Target, a DUF3168 domain-containing protein from Anaplasma: MSIADLYALALERLRSDHNVRNLVSSVYEQAPTVASVPYANLHIRNSEDITTFDRAACKVHMTCYIFSYSIIETIEIIKHAKNVLQRLLQELELTFIGRGYRVVQKGETFQSALSFEVLIDDSPKIRE

Starting nanobody: EVQLVESGGGLVQAGGSLRLSCVASGITIGDNLMAWYRQPPGNERDWVATILNDVLLYADSVKGRFTVSRDNAKNTLYLQMNSLEPEDTATYYCWDSSNKIWGQGTLVTVSS

Predicted complex (target, then binder):
């Protein structure tokens, strides 16, 4: 599975989840300058090659950014987004590594980051 | 002029089977992330199944009963629905995530 496929599946699953849809105006790849709060972004922060001699693999660091006017709403969105992503990765038989979340208040908005890592098998192939 | 057209809906008894088709025009669906959704009467649209390359994902309520597939030669997405239950009654929609387009929907009614 490629990193692009993982991102596309995660983004679609967050957008389709009933609980997330009821709490945010949209889940973006890149939020427009004027996005309706609350909203979320899904980012790939980096990837690390963890290939061994017999297996191509990488660790993908992803962050779901959430913008809201309410701390309680922010925590609720984080809870649902995490649950959605854990279930997706379980269905894909991939390892989810939670890295927690941080919340920062900027004026009237709470800006939060739910961070996690995914181990994917990026084996290009089999020559036998 | 990209278009998705669903067909194959109808009235079926509980325990029966139907196969839905979604024919795409103006695009090639082979690599796209595509999905089936359904909207029960008076309710919001719910996710049913997703296909992306060889990855097939299903909602818990349909897992083991429904199968999503595609035929690239016919540029068509399918949903095989087996062991239908009255709660499967809904309008079924095809979704192409890459082009952000919906089909018009096809009604499935499952009677007791």
């Amino acid at each position: 599975m490629s990193i692009a496929d993982l991102y596309a599946l995660a983004l679609e699953r967050l957008r389709s989840d009933h609980n997330v849809r009821n709490l945010v105006s949209s889940v973006y790849e890149q939020a427009p300058t004027v996005a309706s709060v609350p909203y979320a972004n899904l980012h790939i922060r980096n990837s690390e090659d963890i290939t061994t001699f017999d297996r191509a693999a990488c660790k993908v660091h992803m962050t779901c950014y959430i913008f809201s006017y309410s701390i309680i709403e922010t925590i609720e969105i984080i809870k649902h987004a995490k649950n959605v992503l854990q279930r997706l990765l379980q269905e894909l038989e991939l390892t989810f590594i939670g890295r927690g979340y941080r919340v920062v208040q900027k004026g009237e908005t709470f800006q939060s980051a739910l961070s996690f890592e995914v181990l994917i098998d990026d084996s290009p192939k089999i020559r036998e | 002029e990209v278009q998705l057209v669903e067909s194959g809906g109808g009235l079926v008894q509980a325990g029966g089977s139907l196969r839905l088709s979604c024919v795409a025009s103006g695009i090639t669906i082979g690599d796209n992330l595509m999905a089936w959704y359904r909207q029960p009467p008076g309710n919001e649209r719910d996710w049913v199944a997703t296909i992306l390359n060889d990855v097939l994902l299903y909602a818990d309520s349909v897992k083991g009963r429904f199968t999503v597939s595609r035929d690239n030669a016919k540029n068509t997405l399918y949903l095989q629905m087996n062991s239908l239950e009255p709660e499967d009654t809904a309008t079924y929609y095809c979704w192409d995530s890459s082009n952000k387009i919906w089909g018009q929907g096809t009604l499935v009614t499952v009677s007791s």

The site is mostly helical. The target's Glu12 takes hydrogen bonds from the binder's Tyr37, Trp95 and Ser97, while the target's Ala8, Leu9 and Leu92 meet leucines from CDR1 and CDR2. The binder's framework also reaches the target's Arg13, Ser16, His18, Arg21 and Arg87. Numbering runs sequentially along each chain, without an antibody scheme. Every structure and every effect on binding here is computed rather than measured.

Round 1 is S97N, which according to the structural model decreases binding. In CDR3, Ser97 hydrogen-bonds to the target's Glu12; with asparagine, the nanobody cannot be placed reliably. An amide can also donate a hydrogen bond, so the trouble may be its extra bulk and different geometry.

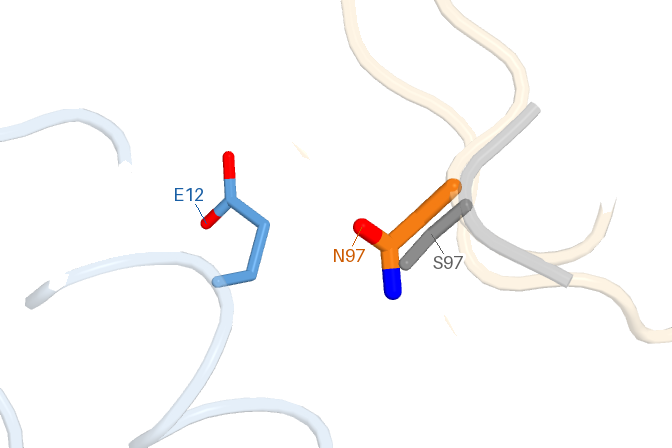
S97N beside the target's Glu12, with the old side chain gray, the new one orange and the target residue blue. Here and below, any dashes link polar atoms that lie close in one sampled model; the text follows the consensus of the predictions, so the two can differ.

Under L52Y/V55E, in round 2, predicted affinity drops sharply. In CDR2, Leu52 rests against the target's Asp5 and Leu9, and Val55 grazes its Met1, Leu9 and Leu92. The variant has no dependable binding mode. Either a bulky ring or a charge beside leucines could be responsible.

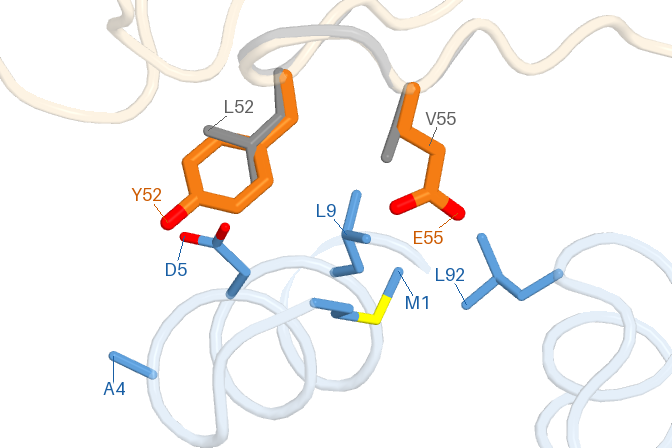
L52Y/V55E laid onto the earlier pose, near the target's Met1, Asp5, Leu9 and Leu92.

Round 3 sets G30S against the working design, still the starting sequence, and the variant is predicted to bind tighter. Neither residue at this CDR1 position keeps a contact with the target, so the contacts do not explain the gain. Ser30 is carried forward.

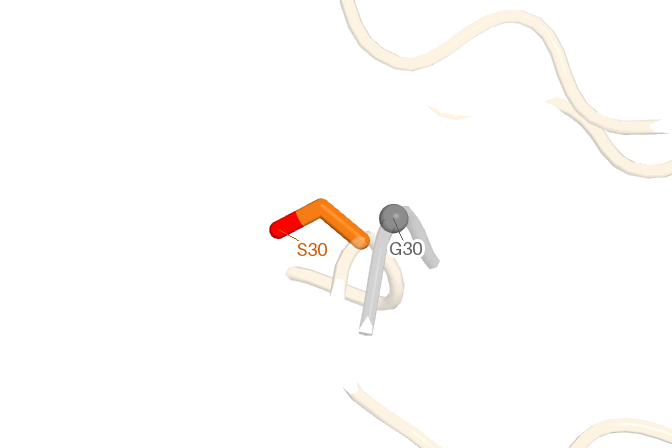
G30S, with no target residue close enough to draw.

In round 4, V55A/S97H greatly decreases modelled binding. The binder's Val55 lies against the target's Leu9, and its Ser97 bonds to the target's Glu12; the variant finds no convincing placement. Alanine offers less nonpolar surface and histidine may crowd the glutamate, but their effects cannot be separated.

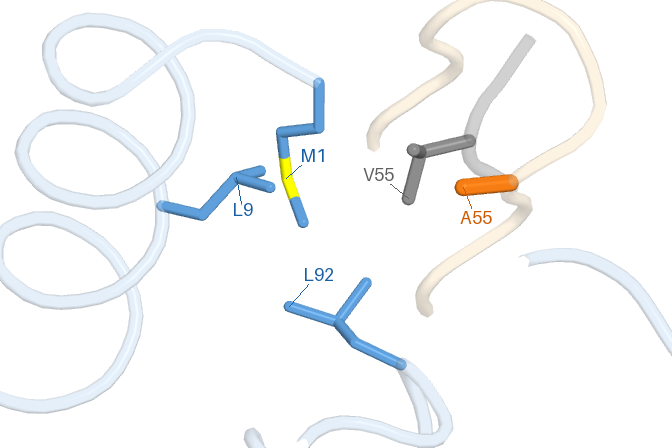
V55A with the target's Met1, Leu9 and Leu92.

With L33E, in round 5, computed affinity falls steeply. Leu33 of CDR1 covers the target's Ala8, Leu9 and Glu12, and with glutamate the pose becomes uncertain. The likely cost is a carboxylate pressed against nonpolar surface and next to another acid.

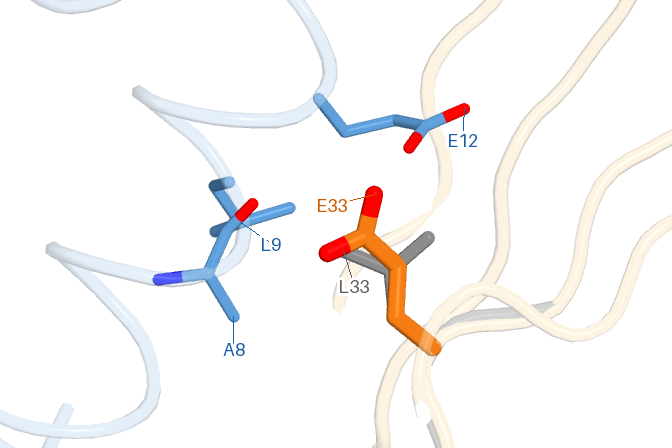
L33E laid onto the earlier pose, with the target's Ala8, Leu9 and Glu12.

The L33G/L57I variant of round 6 is expected to bind far more weakly than the working design, and its contacts cannot be assigned. Glycine removes the side chain covering the target's Ala8, Leu9 and Glu12. Isoleucine reshapes a CDR2 residue that skims the target's Leu9, Arg13, Leu88, Glu91 and Leu92. Either could spoil the fit.

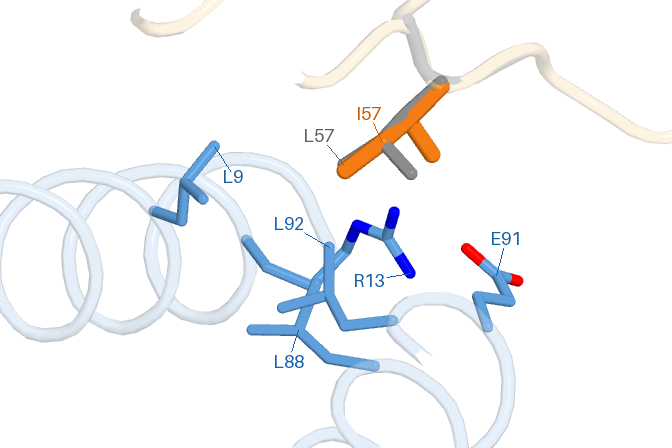
L57I laid onto the earlier pose, among the target's Leu9, Arg13, Leu88, Glu91 and Leu92.

Round 7 brings L33P/T50Y, which according to the model decreases binding severely and leaves the complex ill defined. Proline replaces the binder's well-packed Leu33 and may distort its backbone. Tyrosine puts a large ring where the binder's Thr50 only brushes the target's Leu9, and there may be no room for it.

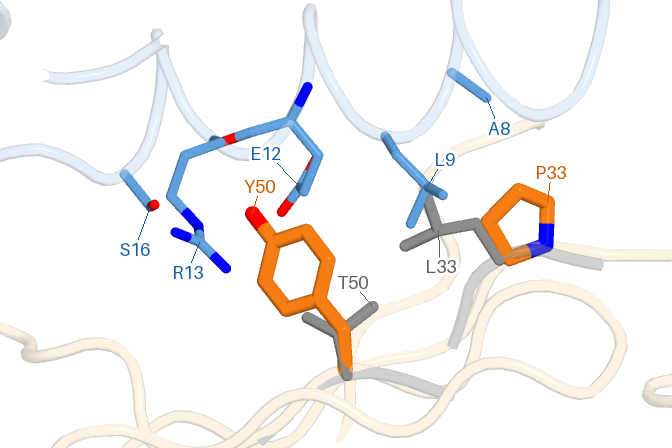
L33P/T50Y laid onto the earlier pose, facing the target's Ala8, Leu9, Glu12, Arg13 and Ser16.

Under D31S, in round 8, predicted affinity goes up. This CDR1 position has no lasting contact before or after. Shedding a negative charge might help at a site bearing the target's Asp5 and Glu12, though no contact demonstrates that. Ser31 joins the working design.

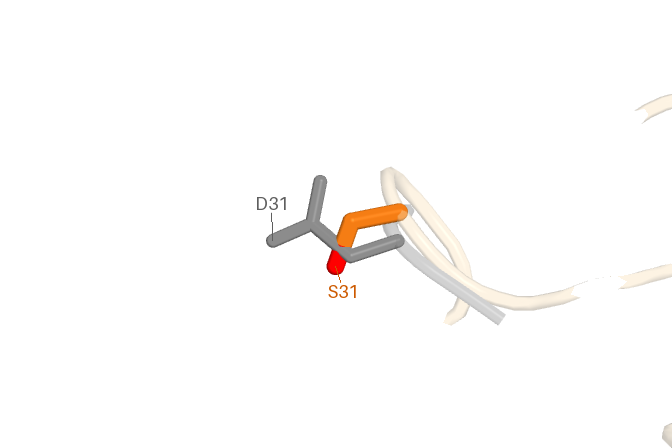
D31S, with no target residue near enough to show.

Round 9 compares V55T with the working design, and the variant is modelled as a much weaker binder. The binder's Val55 lightly meets the target's Met1, Leu9 and Leu92; with threonine, no reliable pose emerges. The two side chains are nearly the same shape, a hydroxyl replacing a methyl, which suggests that even this glancing contact needs to be nonpolar.

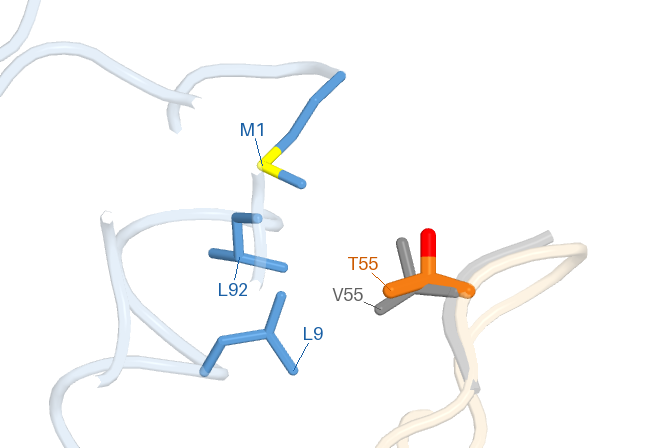
V55T laid onto the earlier pose, beside the target's Met1, Leu9 and Leu92.

In round 10, A35V increases modelled binding. The binder's Ala35 makes no consistent contact, whereas valine reaches the target's Glu12. Its extra methyl groups probably fill space beside the hydrogen-bonded glutamate. The gain comes even though the binder's Lys63 now sits near a like charge, the target's Arg87. Val35 is kept.

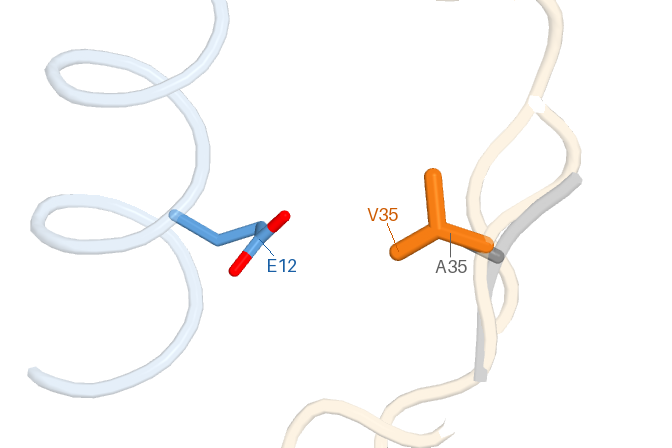
A35V next to the target's Glu12.

Under T50N/D54K, in round 11, computed affinity rises. In CDR2, Asn50 brushes the target's Leu9 much as threonine does, and position 54 holds no steady contact with either charge. The binder's Lys63 even loses a salt bridge to the target's Glu91. The contacts do not account for the gain, and neither edit can be credited alone. Both go forward.

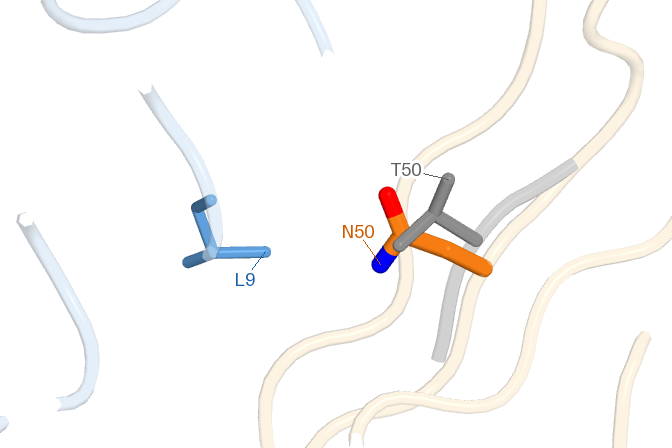
T50N near the target's Leu9.

Round 12 tries L57I alone, and the variant is predicted to bind far more weakly than the working design. The binder's Leu57 leans on the target's Leu92, while isoleucine meets both that residue and the neighbouring Glu91. Touching more need not mean fitting better: branching nearer the backbone may be awkward here, although the contacts show no obvious defect.

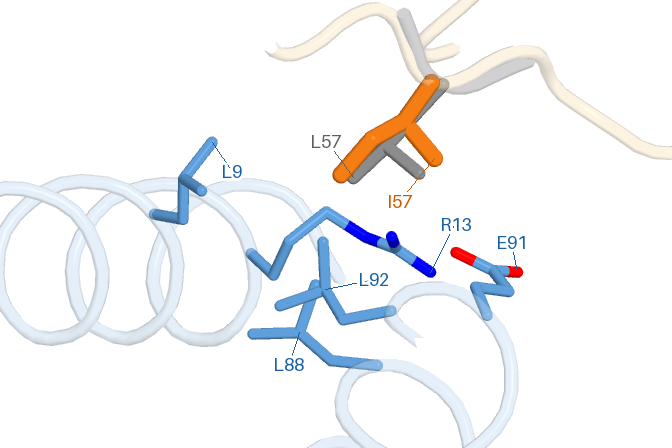
L57I among the target's Leu9, Arg13, Leu88, Glu91 and Leu92.

According to the model, S97R in round 13 greatly decreases binding. Arginine could in principle replace serine's hydrogen bond to the target's Glu12 with a salt bridge, yet the nanobody loses its defined position. The target's nearby Arg13 and Arg15 may repel it, but limited room would explain the asparagine result as well.

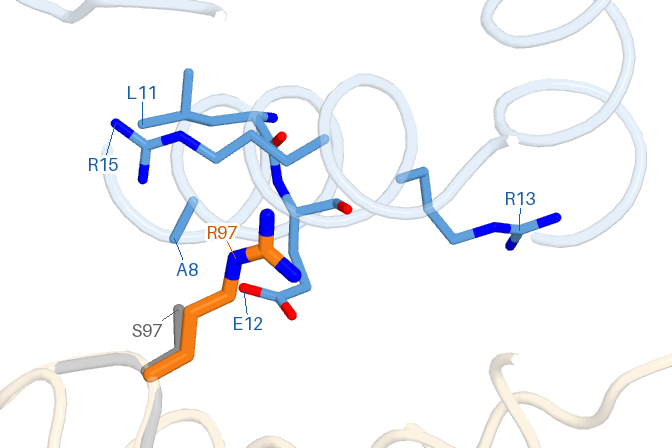
S97R laid onto the earlier pose, with the target's Ala8, Leu11, Glu12, Arg13 and Arg15.

With V35A, the reversion in round 14, predicted affinity goes down sharply. Alanine gives up valine's contact with the target's Glu12. The binder's Leu33, Tyr37 and Asp46 also lose contacts with the target's Glu12, Ser16 and His18, respectively. New packing of its Asn50 against the target's Leu9, and its Leu52 against the target's Met1, does not compensate. Val35 seems to help seat the wider interface, and it stays.

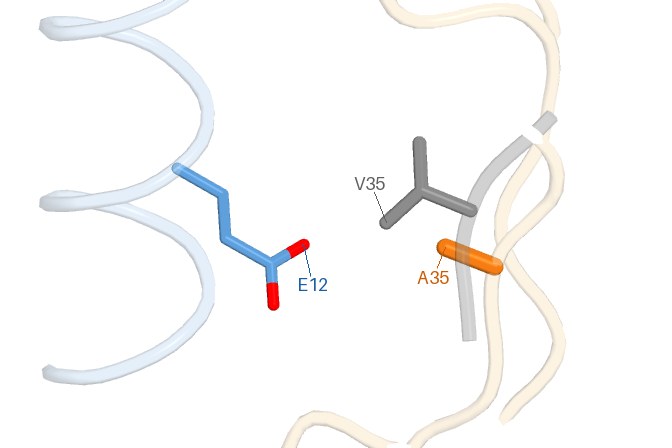
V35A next to the target's Glu12.

The L52K/L57F variant of round 15 is expected to bind much less tightly than the working design. It replaces the leucine lying on the target's Asp5 and Leu9 and the one lying on its Leu92, and no trustworthy pose remains. Lysine could pair with the aspartate but may suit the adjoining nonpolar surface poorly, and phenylalanine may be too broad.

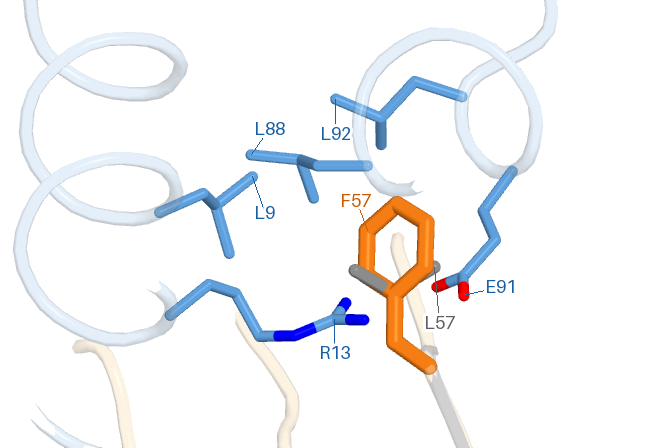
L57F laid onto the earlier pose, near the target's Leu9, Arg13, Leu88, Glu91 and Leu92.

Under L52Y/W95D, in round 16, computed affinity falls heavily, and the binding mode is unresolved. Tyrosine again replaces the leucine against the target's Asp5 and Leu9. Aspartate removes the indole that donates a hydrogen bond to the target's Glu12 and offers a like charge instead. Repulsion is plausible, but this pair does not isolate it.

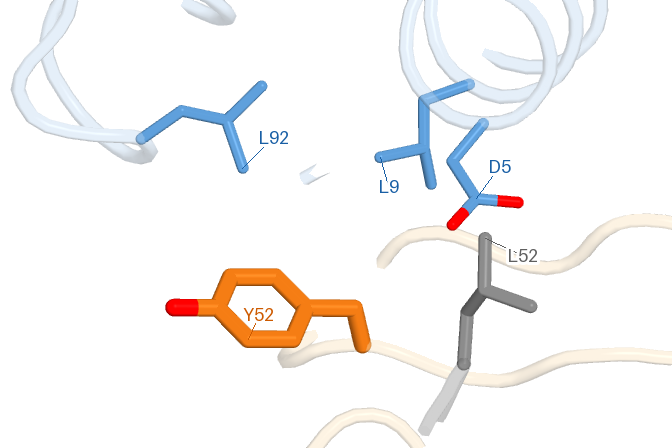
L52Y with the target's Asp5, Leu9 and Leu92.

The best design overall is the one from round 11, carrying G30S/D31S/A35V/T50N/D54K. It has a confidently modelled interface and is predicted to bind far better than the starting nanobody.

Its sequence: EVQLVESGGGLVQAGGSLRLSCVASGITISSNLMVWYRQPPGNERDWVANILNKVLLYADSVKGRFTVSRDNAKNTLYLQMNSLEPEDTATYYCWDSSNKIWGQGTLVTVSS

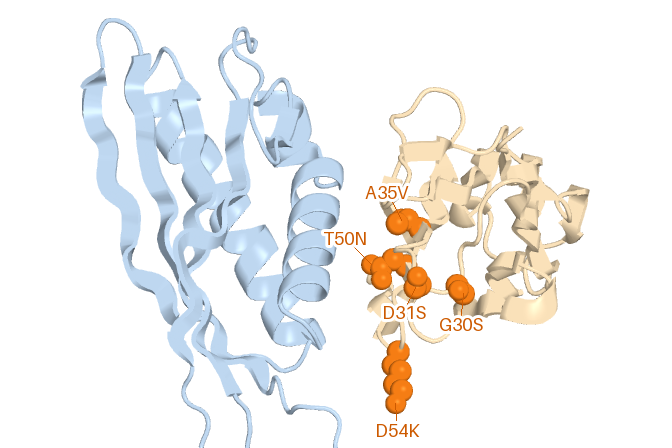
The whole final complex, target pale blue and binder pale orange, with side chains that differ from the start as orange spheres.

The predictions favor a binder that encloses the target's Glu12, with hydrogen bond donors at Tyr37, Trp95 and a small Ser97, and aliphatic packing from Leu33 and Val35. Over the target's Leu9 and Leu92, they favor the binder's nonpolar Leu52, Val55 and Leu57, although position 52 is never edited alone. Around this core, the binder's Asn53 and Asp46 hydrogen-bond to the target's Asp5 and His18, its Glu44 and Asp60 pair with the target's Arg21 and Arg87, and its Trp47 covers the target's Arg13 and Ser16. No edit tests those binder positions.

On the binder, the predictions argue against an acid at 33, alanine at 35, a hydroxyl at 55, isoleucine at 57 and larger side chains at 97. They favor serines at 30 and 31, and Asn50 together with Lys54, at positions that make little or no contact with the target.